# Redesigning a minibinder against Cas2

The target is the CRISPR-associated endoribonuclease Cas2.

Target sequence: MYLIVVYDVDVSRVNSVRKTLRQFLNWIQNSVFEGELAESDFLELKDRLKKITKGEDSIIFFKFKAKYSFEKIIVGKDKSPVDNLI

Starting minibinder: MSERERRIIFVKRTIRKLSGALKVFYNAYLQKFGEGELKEAEENLERAILTGIIIISLIKELRELMQ

The two are predicted to dock like this:
Amino acid sequence: MYLIVVYDVDVSRVNSVRKTLRQFLNWIQNSVFEGELAESDFLELKDRLKKITKGEDSIIFFKFKAKYSFEKIIVGKDKSPVDNLI
Amino acid sequence: MSERERRIIFVKRTIRKLSGALKVFYNAYLQKFGEGELKEAEENLERAILTGIIIISLIKELRELMQ
Repeated sequence: MYLIVVYDVDVSRVNSVRKTLRQFLNWIQNSVFEGELAESDFLELKDRLKKITKGEDSIIFFKFKAKYSFEKIIVGKDKSPVDNLI
Repeated sequence: MSERERRIIFVKRTIRKLSGALKVFYNAYLQKFGEGELKEAEENLERAILTGIIIISLIKELRELMQ
């Protein structure tokens, strides 16, 4: 599954949270990580982060299990079968 | 500060962080496309799109909080 992770944690714990996230995911920019994880790795990451977070700390996981998809539906005839331009 | 006001501040801050990440992905896409690295270009553009999907959802939440 693909994850985007955004965190907002106390400065005293930010290095520990970042170090933990780096073991599983890729740093993108300040307070944001991303990557592909198996379900078991995601559960382990959550458990480890729970042990080091306190108070008003916030870590959000945006979990994508499938790619988005769209359908193209044409009413009428396909007027542009240009097979050699795309 | 009310709980609603705290949520508004948090959602705005989260949107700003994700907007930064979207920009990183989009710029990487442009660079890789220009270099002819099409697999990496596709991956970065897809990640920018997925980040945008999250941002749209958070903007909808923000609009509801600010009603």

All structures and outcomes here come from computed predictions, with no measurement of affinity.

## 1. Thr14→Tyr, Leu18→Trp, Gly20→His, Ala21→Gly

With these swaps in its first helix, the binder is predicted to bind far worse than the starting design, which remains the current lead. Leu18 originally rests on the target's Val6 and Phe62, and Ala21 on its Val32. The mutant cannot be placed reliably. Added bulk may crowd the interface, and glycine may loosen the helix.

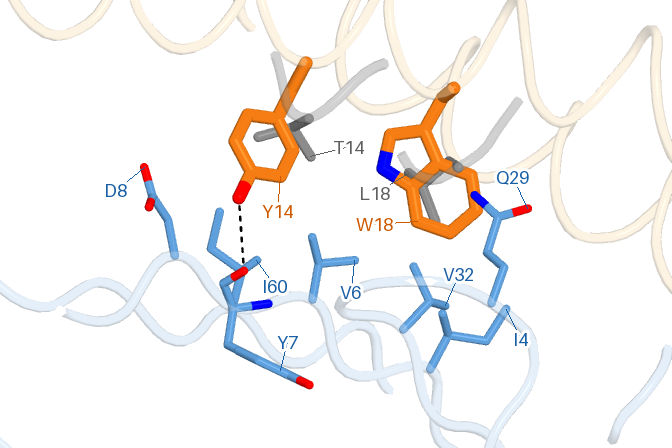
Leu18→Trp and Thr14→Tyr near the target's Val6 and Ile60, with old side chains gray, new ones orange and target residues blue. Dashes in these pictures mark polar contacts in a single prediction; the description keeps to bonds found in a majority of the models.

## 2. Arg47→Lys

This swap in the second helix is predicted to improve binding and gives a new lead. Like arginine, lysine lies against the target's Tyr2 and forms a salt bridge with its Glu34. It also packs against that glutamate, suggesting that the slimmer side chain fits more closely while supplying the same charge.

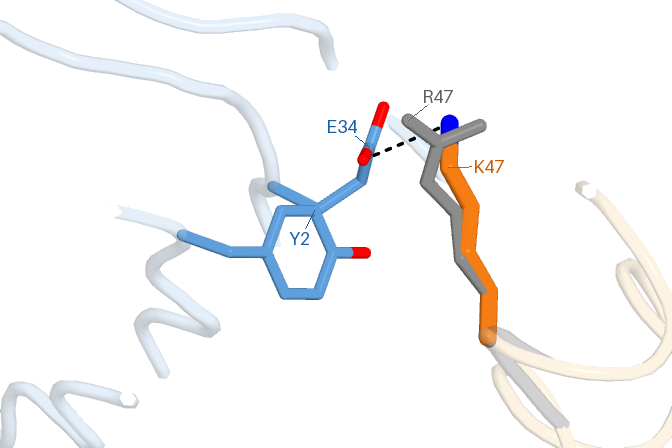
Arg47→Lys beside the target's Tyr2 and Glu34, with the old binder laid onto the new pose.

## 3. Leu50→Arg

The mutant is predicted to bind far better and becomes the current lead. Leucine touches the target's Tyr2, Phe64 and Tyr68. Arginine keeps the first two and trades Tyr68 for Lys67, packing against it and hydrogen-bonding to its backbone. A long, flexible side chain probably suits this site because it can cover the aromatic rings and still reach the loop.

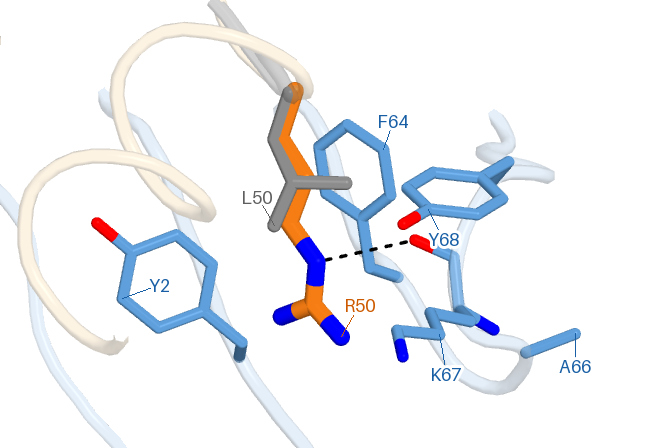
Leu50→Arg among the target's Tyr2, Phe64, Lys67 and Tyr68.

## 4. Phe10→Arg, Lys47→Tyr, Arg50→Met, Ile53→Phe

Predicted binding is far worse, so the lead stands. Tyr47 cannot form the salt bridge to the target's Glu34, Met50 loses its Lys67, and Phe53 loses its Phe70. Arg10 leaves the target's Ser58 and Ile60, pairing with Asp78 but approaching the like charge of Lys77. Any of these changes could contribute.

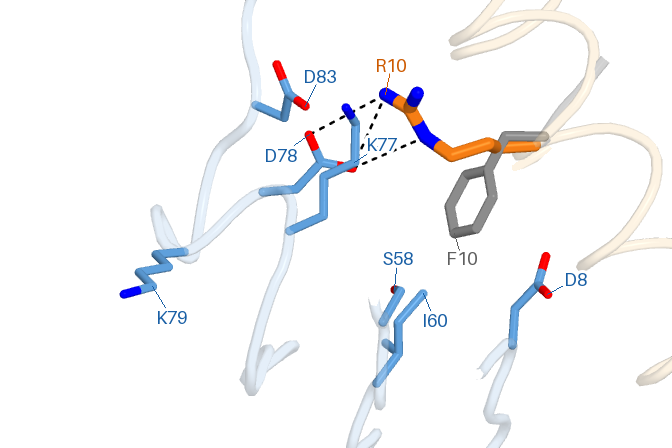
Phe10→Arg near the target's Ser58, Ile60, Lys77 and Asp78.

## 5. Arg7→Trp, Lys17→Val, Ala21→Ser, Glu61→Tyr

This combination is predicted to bind far worse and is dropped. Lys17 lies along the target's Val6 and Ser31 and hydrogen-bonds to its Tyr7 backbone; short, nonpolar valine keeps only a bond from its own backbone to the target's Gln29. Ser21 trades the target's Val32 for Ile28 and Gln29, while Tyr61 gives up a salt bridge to its Lys72. New contacts from Trp7 and Tyr61 to the target's tail apparently do not compensate.

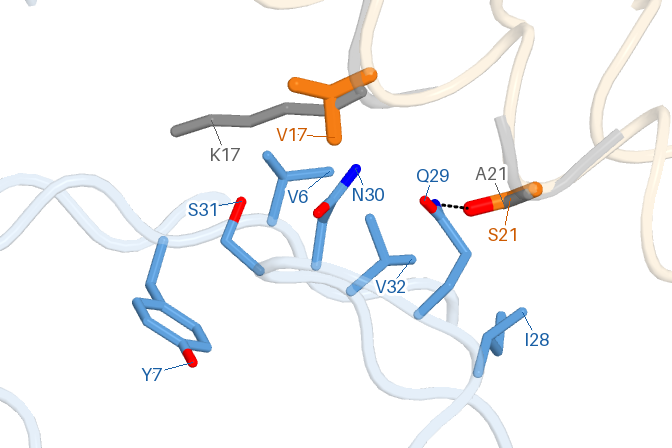
Lys17→Val and Ala21→Ser near the target's Val6, Tyr7, Gln29 and Val32.

## 6. Phe10→Leu, Arg13→Lys, Ile49→Thr, Arg63→Glu

Together these swaps are predicted to bind better, and all are carried forward. Leu10 retains only the target's Ser58 from phenylalanine's broader footprint. Lys13 keeps the salt bridge to the target's Asp8 without arginine's closeness to its positive Lys79. Thr49 still touches the target's Tyr68, position 63 has no lasting contact, and the binder's Thr14 gains the target's Phe62. Less repulsion or better seating may help, but no swap can be credited alone.

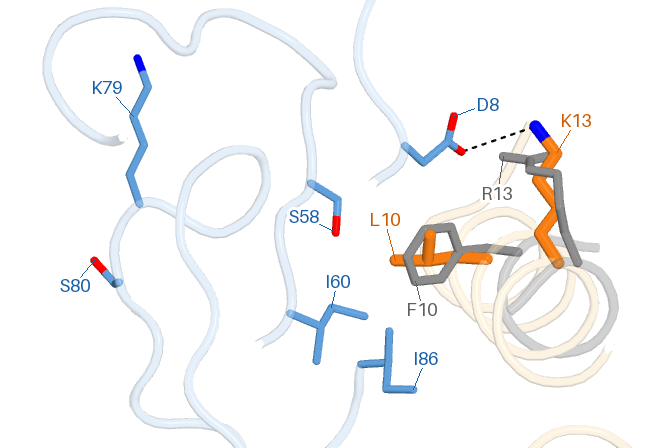
Phe10→Leu and Arg13→Lys near the target's Asp8, Ser58 and Lys79.

## 7. Leu10→Ala, Phe25→Val, Glu46→Met, Ile54→Leu

The mutant shifts on the target and is predicted to bind far worse, leaving the lead unchanged. Ala10, Val25 and Leu54 lose the target's Ser58, Glu34 and Phe70, respectively, and Met46 moves from its Lys67 to Tyr68. The binder's Thr14 and Leu18 also slip off the target's Phe62. Smaller or reshaped side chains probably loosen the packing.

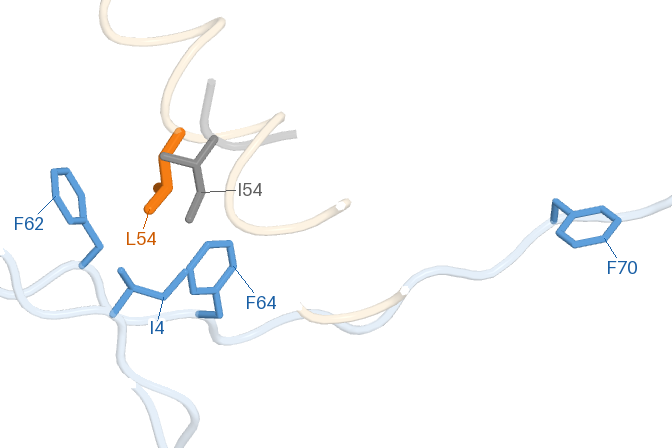
Ile54→Leu against the target's Ile4, Phe62, Phe64 and Phe70.

## 8. Val24→Met

Methionine here is predicted to bind worse, so valine stays. Both pack against the target's Ile28 and Gln29, and the contacts offer no explanation. The longer side chain may lose flexibility on binding without gaining anything.

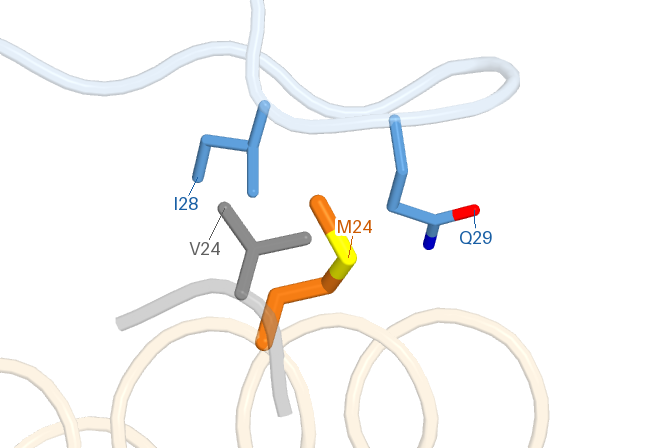
Val24→Met beside the target's Ile28 and Gln29.

## 9. Ile54→Tyr

This single swap is predicted to make binding far worse and is discarded. Isoleucine sits among the target's Ile4, Phe62, Phe64 and Phe70. Tyrosine loses Phe64, and the binder's Ala21, Val24 and Glu46 each lose a contact too. This hydrophobic patch seems to need a compact nonpolar shape, with a large ring disturbing both helices.

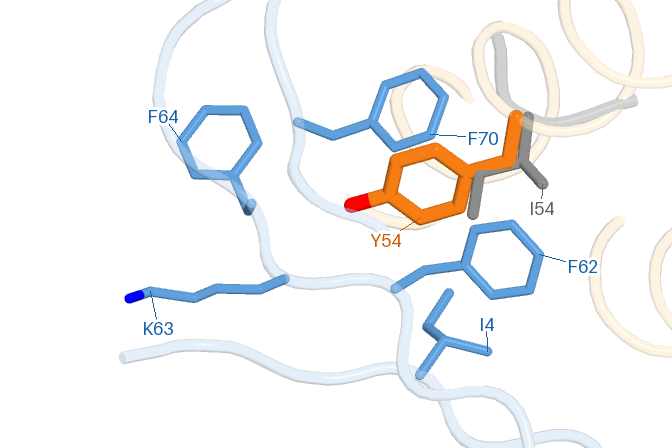
Ile54→Tyr among the target's Ile4, Phe62, Phe64 and Phe70.

## 10. Arg7→Glu, Leu10→Val, Ile54→Thr, Glu61→Gln

Far worse binding is predicted, and the current lead is kept. No dependable pose emerges, so the new contacts are unknown. Threonine would put a hydroxyl into the hydrophobic patch that Ile54 fills, and Gln61 lacks the charge that pairs with the target's Lys72. Both are plausible costs.

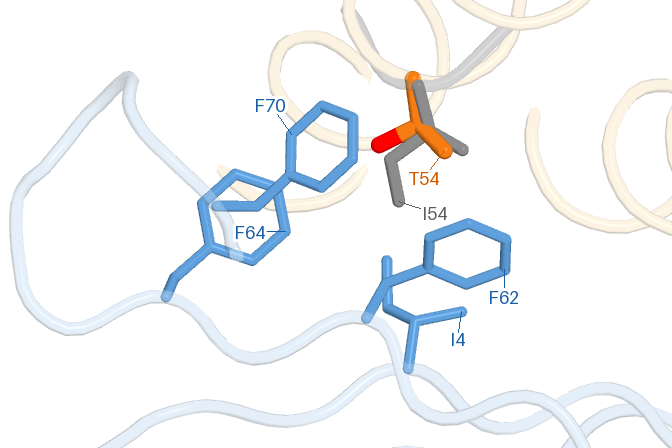
Ile54→Thr near the target's Ile4, Phe62, Phe64 and Phe70, with the mutant laid onto the earlier design's pose.

## 11. Tyr29→Phe

Removing this hydroxyl is predicted to make binding worse, so tyrosine is retained. Neither residue touches the target consistently, and the binder's Glu46 even gains packing and a hydrogen bond with the target's Tyr68. The contacts do not account for the result.

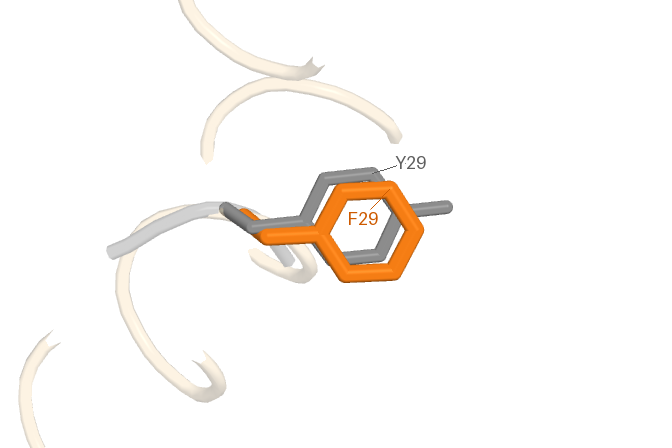
Tyr29→Phe, with no target residue close enough to draw.

## 12. Arg7→Gln, Val24→Pro, Arg50→Gln, Leu58→Tyr

This mutant is predicted to bind far worse and does not replace the lead. Gln50 keeps the hydrogen bond to the target's Lys67 backbone but no longer packs on that residue. Pro24 loses the target's Gln29 and may kink the helix. Tyr58 gains packing on the target's Phe62, Ser80 and Val82, yet the pose moves and the binder's Thr14 leaves the target's Val6 and Phe62.

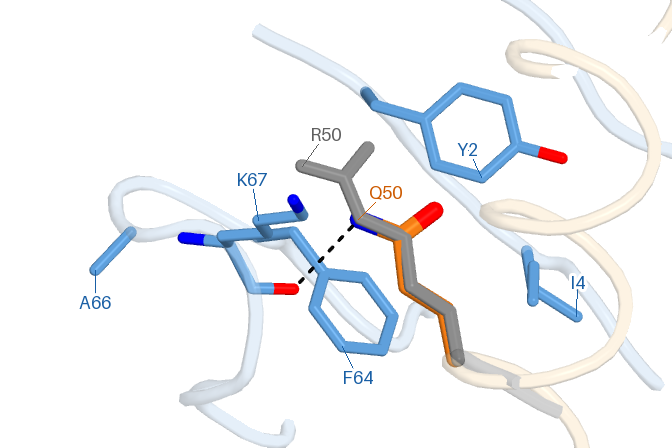
Arg50→Gln near the target's Tyr2, Phe64 and Lys67.

## 13. Arg7→Glu, Lys13→Arg, Lys39→Glu, Arg50→Met

The mutant is predicted to bind about as well as the current lead, which stays. Binder positions 7 and 39 make no persistent contact, and Arg13 preserves the salt bridge to the target's Asp8. Met50 loses the hydrogen bond but here still packs on the target's Tyr2, Phe64 and Lys67. Reach may therefore matter more than that bond, although the accompanying swaps could mask a cost.

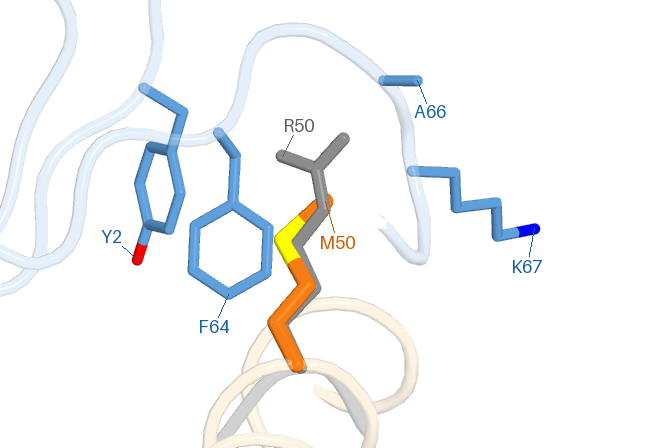
Arg50→Met against the target's Tyr2, Phe64 and Lys67.

## 14. Thr14→Val, Ala21→Leu, Lys47→Asn, Arg50→Trp

These swaps are predicted to bind far worse and are set aside. The binder has no well-defined placement. Asn47 cannot supply a positive charge to the target's Glu34, Leu21 may be too large beside its Val32, and rigid Trp50 may fit poorly against its Tyr2 and Phe64.

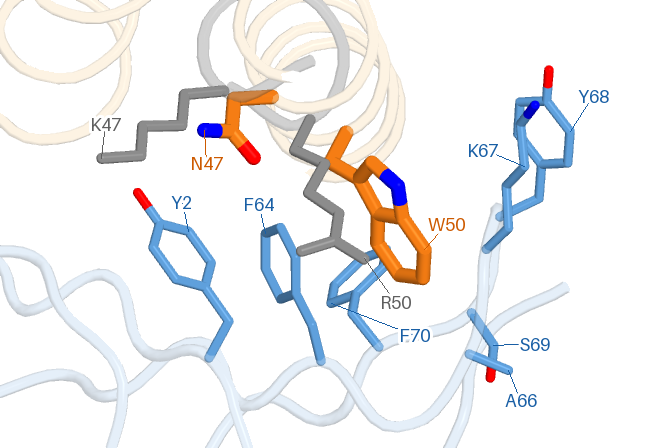
Arg50→Trp and Lys47→Asn near the target's Tyr2, Phe64 and Lys67.

## 15. Arg7→Glu

Predicted binding is essentially unchanged, and the lead keeps arginine. Neither side chain holds a contact with the target, which probably explains why reversing the charge matters so little.

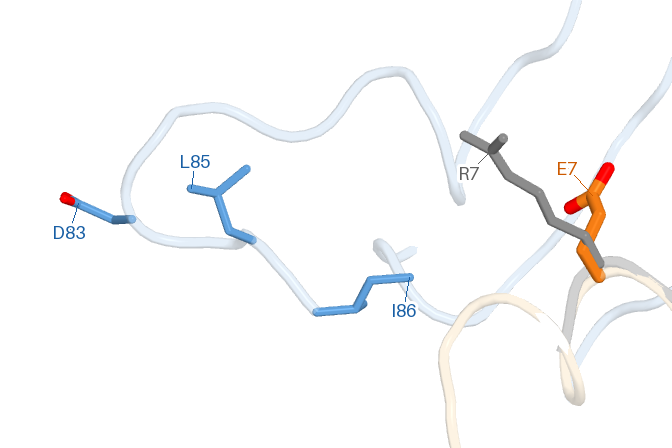
Arg7→Glu with the target's Asp83, Leu85 and Ile86.

## 16. Arg7→Glu, Thr14→Val, Leu18→His, Ile53→Ala

The mutant is predicted to bind far worse, so the lead holds. No reliable pose is found. Since Arg7→Glu is neutral alone, suspicion falls on the others. His18 would bring polarity to the target's Val6 and Phe62, which Thr14 also touches, and Ala53 is probably too short to cover its Tyr68 and Phe70.

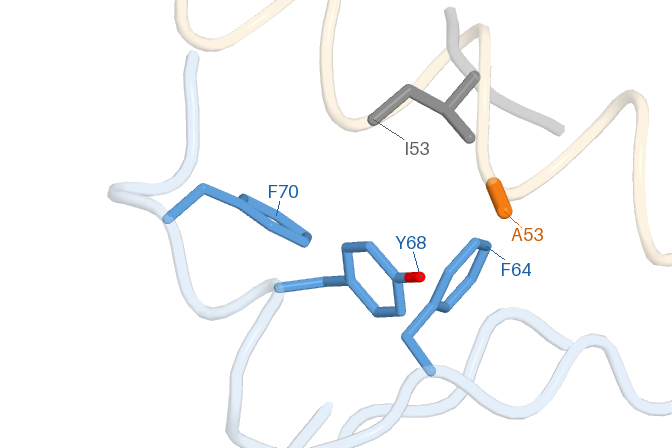
Ile53→Ala near the target's Phe64, Tyr68 and Phe70.

## 17. Leu10→Ile, Lys17→His, Glu46→Asp, Leu58→Lys

This set is predicted to bind far worse and is not adopted. Asp46 forms a salt bridge with the target's Lys67, but Ile10 loses its Ser58, and His17 exchanges a hydrogen bond to its Tyr7 backbone for one to Asn30. Lys58 places positive charge near the target's Lys72, possibly explaining why the binder's Glu61 loses its salt bridge there. The binder's Leu18 also leaves the target's Phe62.

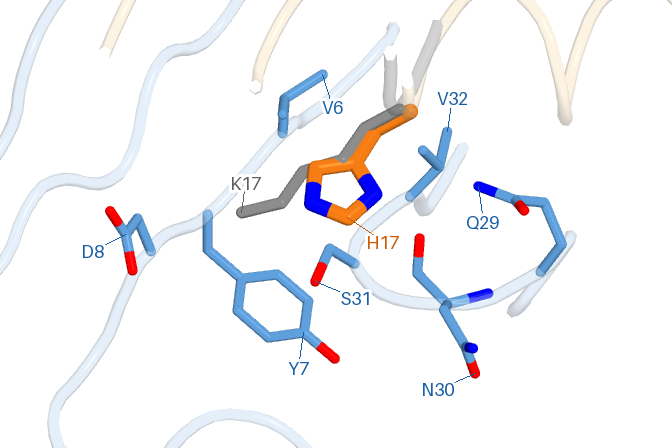
Lys17→His near the target's Val6, Tyr7, Asn30 and Ser31.

## The resulting design

Mutant 6 is the best overall, with a confidently modelled interface and far better predicted binding than the start. It carries Phe10→Leu, Arg13→Lys, Arg47→Lys, Ile49→Thr, Leu50→Arg and Arg63→Glu.

Final sequence: MSERERRIILVKKTIRKLSGALKVFYNAYLQKFGEGELKEAEENLEKATRTGIIIISLIKELEELMQ

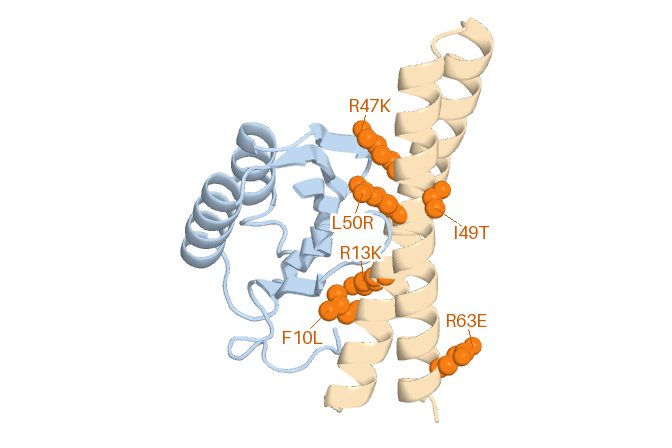
The final complex, with the target pale blue, the binder pale orange and side chains that differ from the start as orange spheres.

## What Cas2 wants from a binder

The predictions favor close nonpolar packing on the target's strands. The binder's Ile54 fills the patch formed by the target's Ile4, Phe62, Phe64 and Phe70, while Thr14 and Leu18 cover its Val6 and Phe62. Small Ala21 meets the target's Val32, Val24 and Phe25 cover its Ile28, and Ile53 meets its Tyr68 and Phe70.

Around this center, the predictions favor long side chains and complementary charge. The best-supported choices are arginine at binder position 50, reaching the target's Lys67, and lysine at 47, pairing with its Glu34. The binder also keeps a positive residue at 13 for the target's Asp8, Lys17 for its Tyr7 backbone, and Glu61 for its Lys72, though these are never tested singly. Binder position 7 tolerates either charge.

The predictions argue against tyrosine at binder position 54, methionine at 24 and phenylalanine at 29. Combined swaps suggest, less firmly, avoiding bulky or polar replacements in the hydrophobic center, proline or glycine within the helices, and positive charge beside the target's lysines without a compensating contact.